Researcher: The target is the HK97 gp10 family phage protein from Xanthobacter tagetidis.

Target sequence: MVGARRLVSPAVQRAMIETLGQAGDKTRTAVRRALWRQTAAKKYGTIVAATRSYILPAVLEYRIEAKGKGLPIEEFKGLRVTRRGVAAAPWNSARTFKRSFANGGYRARLGSARFPVRRLFGPSMPKELIKDQSAETFERTGAAEVAAILPRRVGRLMP

Starting minibinder: MSEEKRRRIEKLVKELIEENKDKPSTYLPFEIKINKDGTVLFSAKPSPEFKEFMEEIDEILKE

In silico complex, binder last:
């Protein structure tokens, strides 16, 4: 209803959409880097694959979405097999998992019996995106990028 | 369209951003939402301040 067409000229709406794209994409890069540090994932590409961004022009909205469940523990730094079990440092917090072992993957027994077992997992990107340094970076960098870009884009509407 | 109008628009935008820089839930002229489903976004659509901002720019452009 508060559609840009009724309230503003097409040129102003285009400037807003362009600001969203430019500021949003720069913010996304900063957020992805923060996520990478926050989760201790081995590869930055894992973060890129788990996140996507897009604009909804009709409502002047920029989104970053994360998808997926907790990633297998081998995706995170510090993975090693020790005599006490499988060690890894998801969230940059080193630990050794109880009753864990490497056998066709990284697993742990649920109790003292040989079975059942479960696969070892670390951080979930949807949960991590919305908290801690990732969320803080989204807020801070997004505000800074909009402040830097918007005045120039709107000022250039003049012929 | 004159250089004067361009300067006025740039000044208006910068002033509005400065007035609202300490409001943590907004990227002026945008709002922030962080959803439990794993989405973060900024959006302009429901804010009265955004509507006023857009109207002021449009009025300058129509002069």
């Amino acid at each position: 209803m508060v559609g840009a067409r009724r309230l503003v000229s097409p040129a102003v709406q285009r400037a807003m959409i362009e600001t969203l794209g430019q500021a949003g994409d720069k913010t996304r890069t900063a957020v992805r880097r923060a996520l990478w540090r926050q989760t201790a994932a081995k590869k930055y590409g894992t973060i890129v694959a788990a996140t996507r961004s897009y604009i909804l022009p009709a409502v002047l909205e920029y989104r970053i979405e994360a998808k997926g469940k907790g990633l297998p523990i081998e995706e995170f730094k510090g993975l090693r097999v020790t005599r006490r079990g499988v060690a890894a440092a998801p969230w940059n917090s080193a630990r050794t998992f109880k009753r864990s072992f490497a056998n066709g993957g990284y697993r742990a027994r649920l109790g003292s019996a040989r079975f059942p077992v479960r696969r070892l997992f670390g951080p979930s990107m949807p949960k991590e995106l919305i908290k801690d340094q990732s969320a803080e970076t989204f807020e801070r960098t997004g505000a800074a990028e909009v402040a830097a870009i918007l005045p120039r884009r709107v000022g250039r509407l003049m012929p | 369209m004159s250089e004067e109008k361009r300067r006025r628009i740039e000044k208006l935008v910068k002033e509005l951003i400065e007035e609202n820089k300490d409001k943590p839930s907004t990227y002026l002229p945008f709002e922030i939402k962080i959803n439990k489903d794993g989405t973060v976004l900024f959006s302009a659509k429901p804010s009265p301040e955004f509507k006023e901002f857009m109207e002021e720019i449009d009025e300058i452009l129509k002069e």

Modeller: Every structure and every judgement about binding here is computed, not measured.

Researcher: The first candidate is Y27L. Binder Tyr27 hydrogen-bonds to the backbone of target Phe138 and Glu139 and lies against Gly142, Ala143 and Val146. What happens?

Modeller: The replacement is predicted to be tolerated, with no real gain, so the parent stays. Leucine keeps the contacts with target Gly142, Ala143 and Val146 but has no hydroxyl, which suggests those hydrogen bonds contribute little.

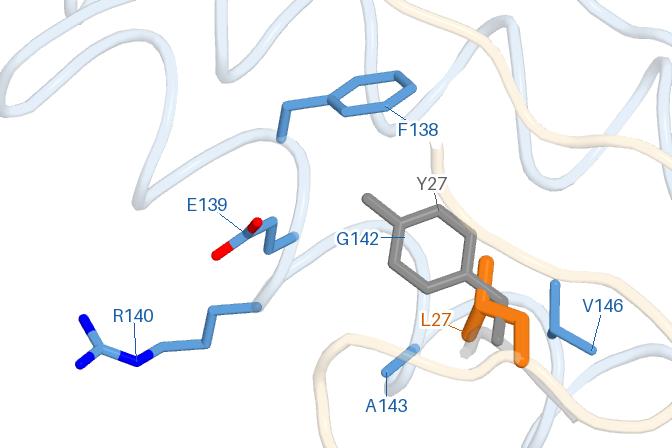
Y27L near target Phe138, Glu139 and Val146, with the old side chain gray, the new one orange and target residues blue. Each close-up shows one of several predicted models, with close polar atoms joined by dashes; a bond that most other predictions lack is treated as absent in the text.

Researcher: And I34L, where the binder's isoleucine rests on target Ile130?

Modeller: It ranks about level and is not kept. Leucine only grazes target Ile130 and its neighbours, so this contact is probably minor.

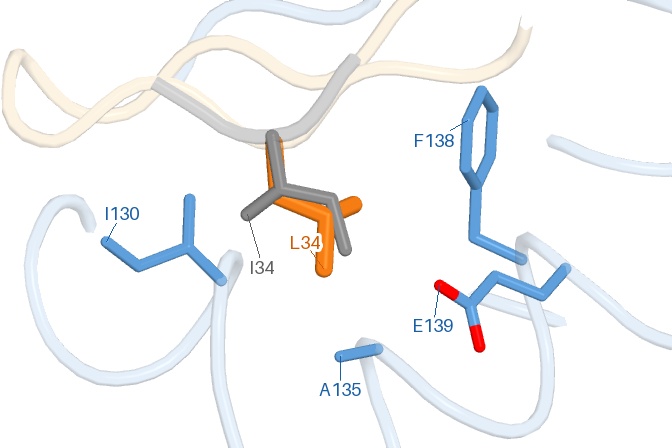
I34L beside target Ile130, Ala135, Phe138 and Glu139.

Researcher: Binder Phe42 touches target Leu20, Gly24 and Phe138, and pairs its backbone with Tyr62. What does F42M do?

Modeller: The modelled interface is about as good, and the parent stands. Methionine preserves the pairing and sits against target Leu20, Phe138 and Gly142. An aromatic ring seems unnecessary here.

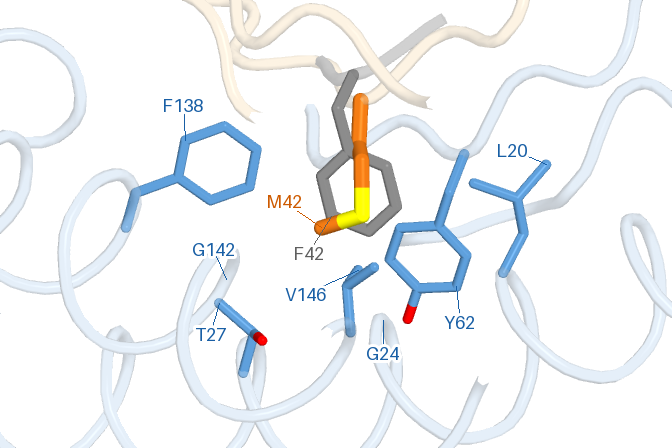
F42M among target Leu20, Tyr62, Phe138 and Gly142.

Researcher: How about V13F? Binder Val13 meets target Leu150, Pro151 and Val154.

Modeller: It is predicted to be neutral, so valine stays. The ring touches the same residues, and its extra bulk apparently adds nothing useful.

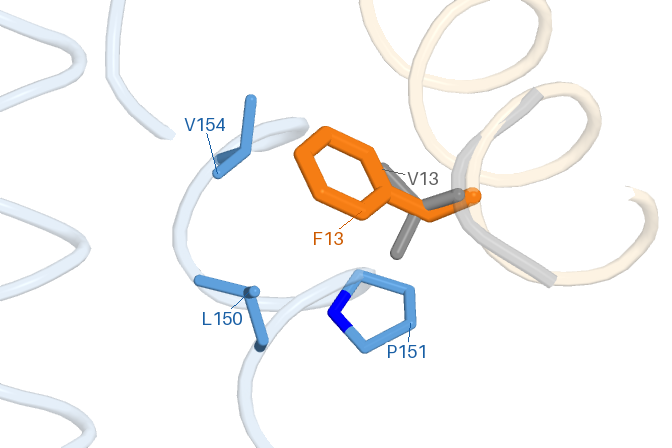
V13F against target Leu150, Pro151 and Val154.

Researcher: Take S25R+L41I+E55D. Binder Ser25 brushes target Glu139, Leu41 lies on target Glu61 and Arg63, and Glu55 skims target Leu7.

Modeller: The ranking hardly moves, and none is adopted. Binder Arg25 forms no salt bridge, Ile41 reproduces leucine's contacts, and Asp55 has no lasting partner.

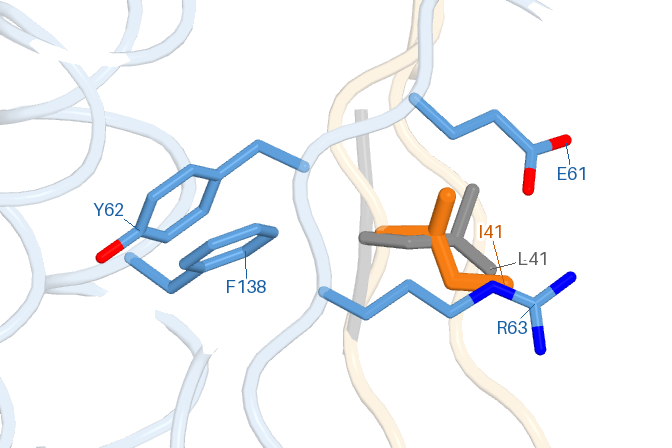
L41I near target Glu61 and Arg63.

Researcher: What about F42R, putting a charge where the binder's phenylalanine meets target Leu20, Gly24, Tyr62 and Phe138?

Modeller: This is predicted to stabilize the complex, and it becomes the parent. The binder shifts along the target's strand: its residue 42 now pairs with target Ile64, and its Val40 with target Ala66. The arginine lies against target Leu129, Ala135 and Phe138 and forms a salt bridge with Glu139. A long nonpolar stem with a charged tip plausibly suits this hydrophobic patch with an acidic rim.

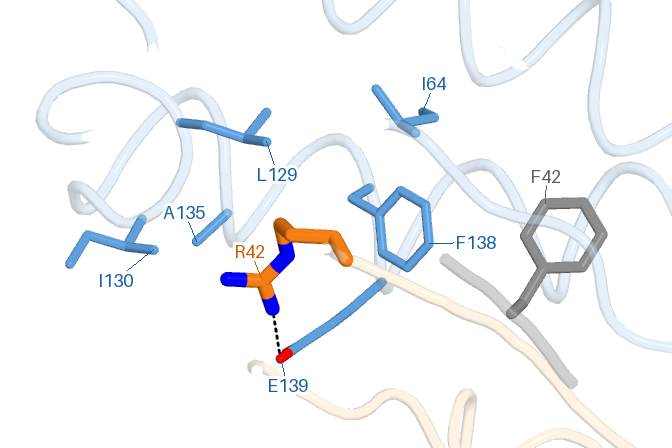
F42R with target Ile64, Leu129, Phe138 and Glu139, the old binder laid onto the new pose.

Researcher: Next is R6E+A44V+P46V. Binder Arg6 hydrogen-bonds to the backbone of target Met158 and Pro159, Ala44 pairs with target Tyr62, and Pro46 touches target Leu60.

Modeller: The candidate ranks worse and is dropped. The valines add contacts with target Leu20, but binder Glu6 loses the hydrogen bonds, and binder Lys51 ends up near the like charge of target Arg5. Either could contribute, though no replacement can be singled out.

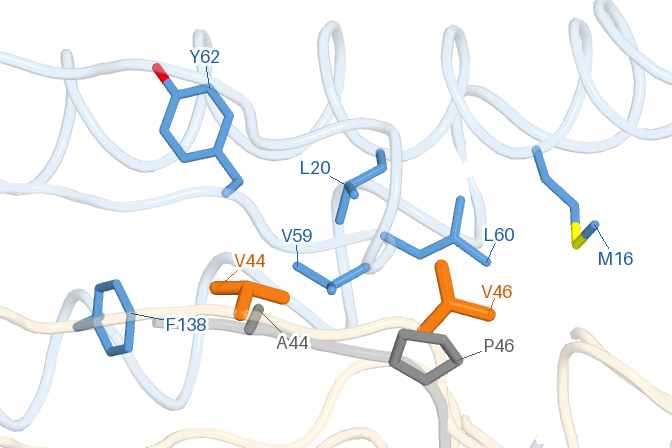
A44V+P46V near target Leu20, Leu60, Tyr62 and Phe138.

Researcher: And Y27L+L41V+M54V? Binder Tyr27 now contacts target Ala143 and Val146, Leu41 target Arg63 and Glu65, and Met54 target Val8, Met16 and Leu60.

Modeller: The modelled interface improves, and all three carry forward. Binder Leu27 has no steady contact, Val41 keeps the same partners, and Val54 retains target Val8 and Met16. Valine generally suits a strand position such as 41, but the contacts don't explain the gain.

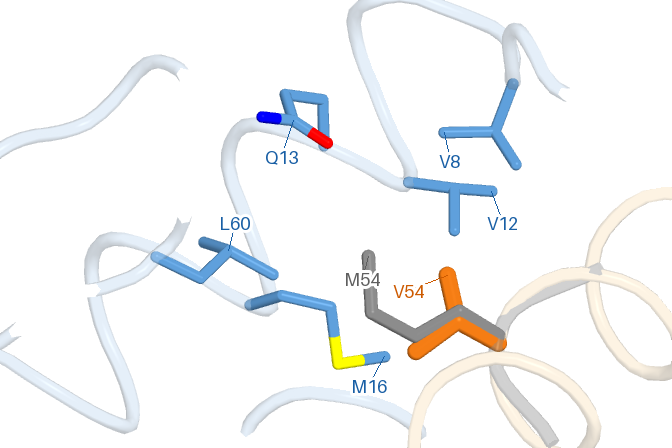
M54V near target Val8, Met16 and Leu60.

Researcher: Consider F30Y+R42L+F53I. Binder Phe30 rests on target Phe138 and Glu139, Arg42 bridges to that glutamate, and Phe53 touches target Leu150.

Modeller: Together they are predicted to destabilize the complex, so the parent stays. The pose shifts, and binder Leu42 pairs with target Tyr62, without a salt bridge. Binder Tyr30 moves to target Met16 and Leu20, while Ile53 loses contact. Removing the arginine may undo the strand alignment, but it isn't changed alone.

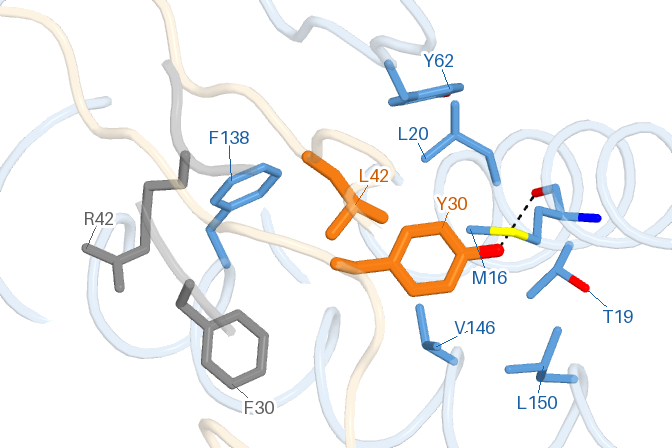
R42L+F30Y near target Met16, Leu20, Tyr62 and Val146, the old binder laid onto the new pose.

Researcher: What does D58E do? Binder Asp58 touches target Val8 and Val12 and hydrogen-bonds to both the backbone and side chain of Ser9.

Modeller: It ranks worse and is set aside. Glutamate keeps the bonds to target Ser9 but loses Val12, and the binder's hold near target Met158 and Pro159 loosens in the model. The shorter acid probably fits the spacing better.

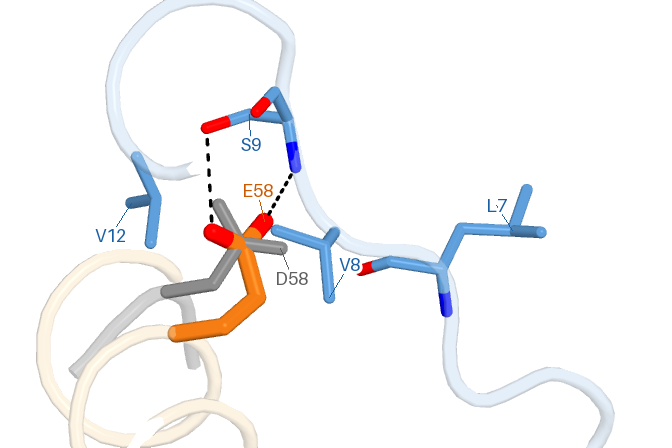
D58E beside target Val8, Ser9 and Val12.

Researcher: Then R6W+E10M+V40I+R42W. Binder Arg6 and Glu10 meet target Met158, Val40 touches target Pro126 and Ile130, and Arg42 reaches target Phe138 and Glu139.

Modeller: The modelled interface deteriorates sharply, and the set is discarded. Binder Ile40 keeps valine's contacts, and Met10 moves to target Pro151. The tryptophans make nonpolar contacts, but the salt bridge at 42 and the hydrogen bonds at 6 disappear. Those polar losses are a plausible cause, since even the strand pairing survives.

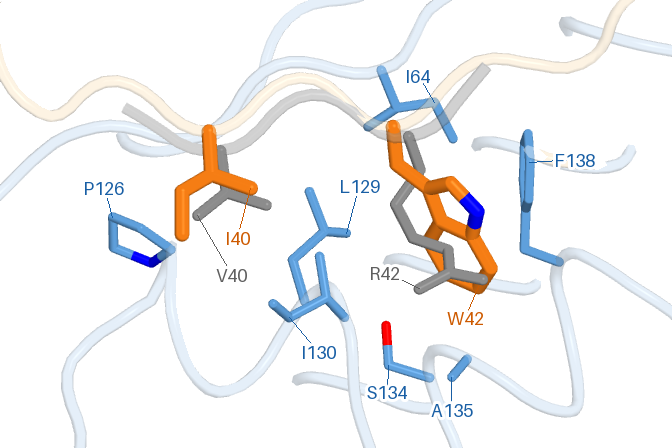
R42W+V40I among target Ile64, Pro126, Ile130 and Phe138.

Researcher: Binder Ile17 sits on target Ala147 and Pro151. How does I17Y fare?

Modeller: It is predicted to be very damaging, so isoleucine stays. Tyrosine touches only target Ala147, and binder Val13 loses target Val154. The ring may be too large for the space between these helices.

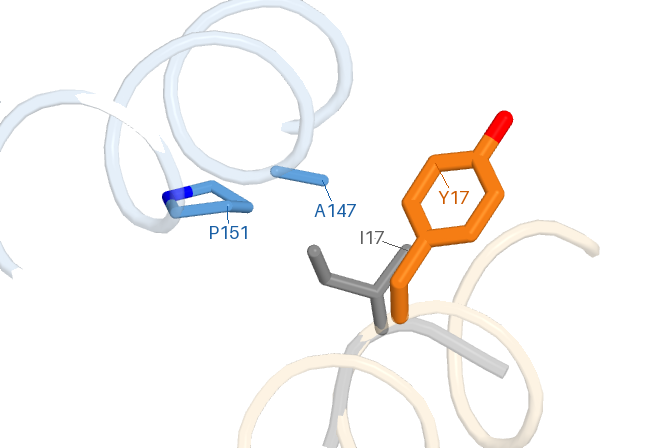
I17Y beside target Ala147 and Pro151.

Researcher: And N20H, where the binder's asparagine has no steady target contact?

Modeller: This ranks better and becomes the parent. Histidine has no steady partner either, so the contacts offer no explanation.

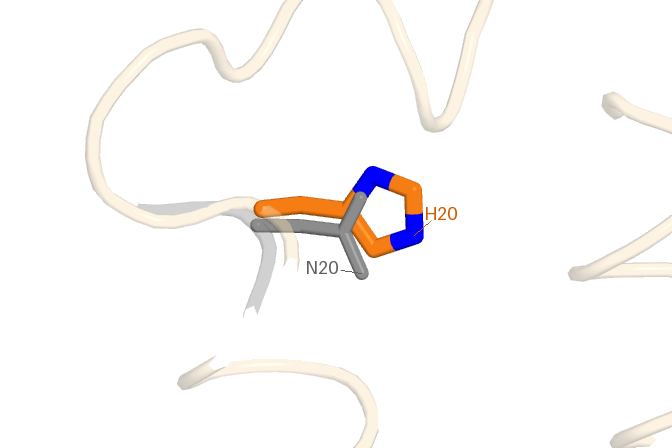
N20H, with no target residue close enough to draw.

Researcher: What about K11E+F30S+A44L+K51E? Neither binder lysine has a steady contact, Phe30 lies on target Phe138 and Glu139, and Ala44 only pairs with target Tyr62.

Modeller: The combination is predicted to be advantageous and is kept whole. Binder Ser30 hydrogen-bonds to target Glu139, Leu44 reaches target Phe138 and Gly142, and Glu51 touches target Met1, while Glu11 stays free. Binder Arg42 also gains a hydrogen bond to the backbone of target Ala135. A smaller residue at 30 may make room for a larger one at 44, but the credit can't be divided.

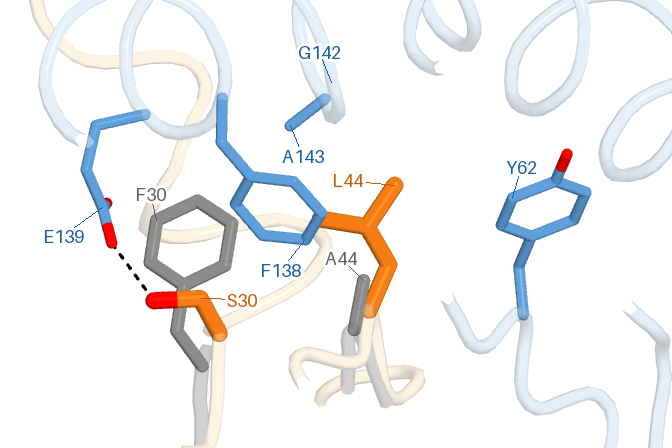
A44L+F30S near target Tyr62, Phe138, Glu139 and Gly142.

Researcher: Binder Phe50 nestles among target Met16, Leu60 and Leu150. What follows from F50T?

Modeller: It ranks far worse and is rejected. Threonine scarcely reaches target Met16, and binder Phe53 loses target Leu150. The small polar side chain probably leaves this hydrophobic site unfilled.

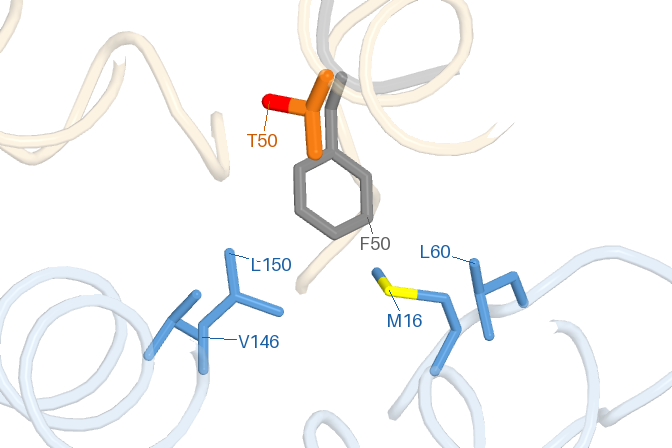
F50T among target Met16, Leu60 and Leu150.

Researcher: And V13I+R42L+L44M? Binder Val13 touches target Pro151 and Val154, Arg42 bonds to target Ala135 and Glu139, and Leu44 lies on target Phe138 and Gly142.

Modeller: This is predicted to destabilize the complex severely, so the parent stands. Binder Ile13 keeps valine's partners, but the strand slips: Leu42 pairs with target Tyr62, and Met44 with target Leu60. Both candidates with Leu42 slip this way and lose the salt bridge, which points to that replacement without isolating it.

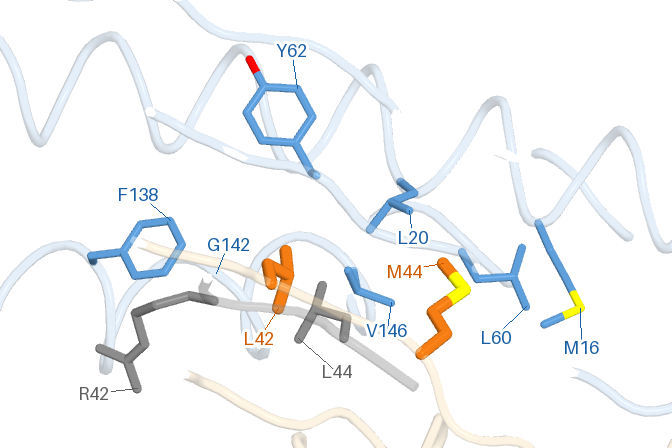
R42L+L44M near target Leu20, Leu60, Tyr62 and Phe138, the old binder laid onto the new pose.

Researcher: What about K45Q, where the binder's lysine lies against target Glu61?

Modeller: The ranking is essentially unchanged, and lysine stays. Glutamine keeps the contact and adds a hydrogen bond, so a positive charge seems dispensable here.

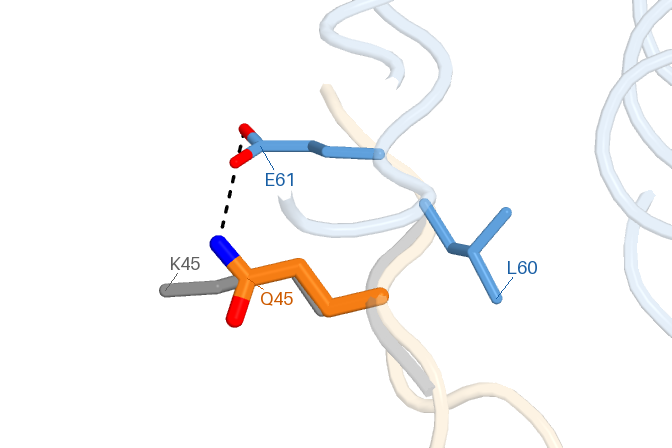
K45Q beside target Leu60 and Glu61.

Researcher: Which design is best overall?

Modeller: The one carrying K11E+N20H+Y27L+F30S+L41V+F42R+A44L+K51E+M54V. It ranks far above the start, with a confidently predicted interface.

Final sequence: MSEEKRRRIEELVKELIEEHKDKPSTLLPSEIKINKDGTVVRSLKPSPEFEEFVEEIDEILKE

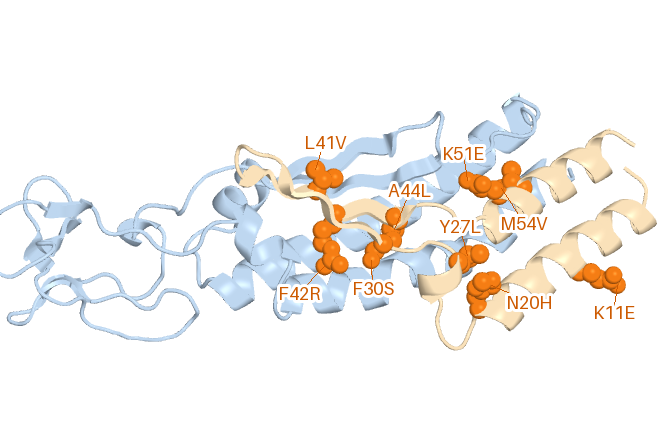
The final complex, with the target pale blue, the binder pale orange and side chains that differ from the start as orange spheres.

Researcher: What does this target want from a binder?

Modeller: The predictions favor a strand whose residues 40, 42 and 44 pair with target Ala66, Ile64 and Tyr62. Arginine at 42 combines nonpolar contact with a salt bridge to target Glu139. Leu44 and Ser30 sit well together nearby, though their evidence comes from a combined change.

On the binder's helices, the predictions favor a large hydrophobic residue at 50, a compact aliphatic one at 17, and aspartate at 58 for target Ser9. Arg6 is probably worth keeping for its bonds to the target's C-terminal backbone. Binder positions 13, 27, 34 and 45 look more forgiving. The changes to avoid are threonine at 50, tyrosine at 17, glutamate at 58 and, less certainly, trading Arg42 for a hydrophobic residue.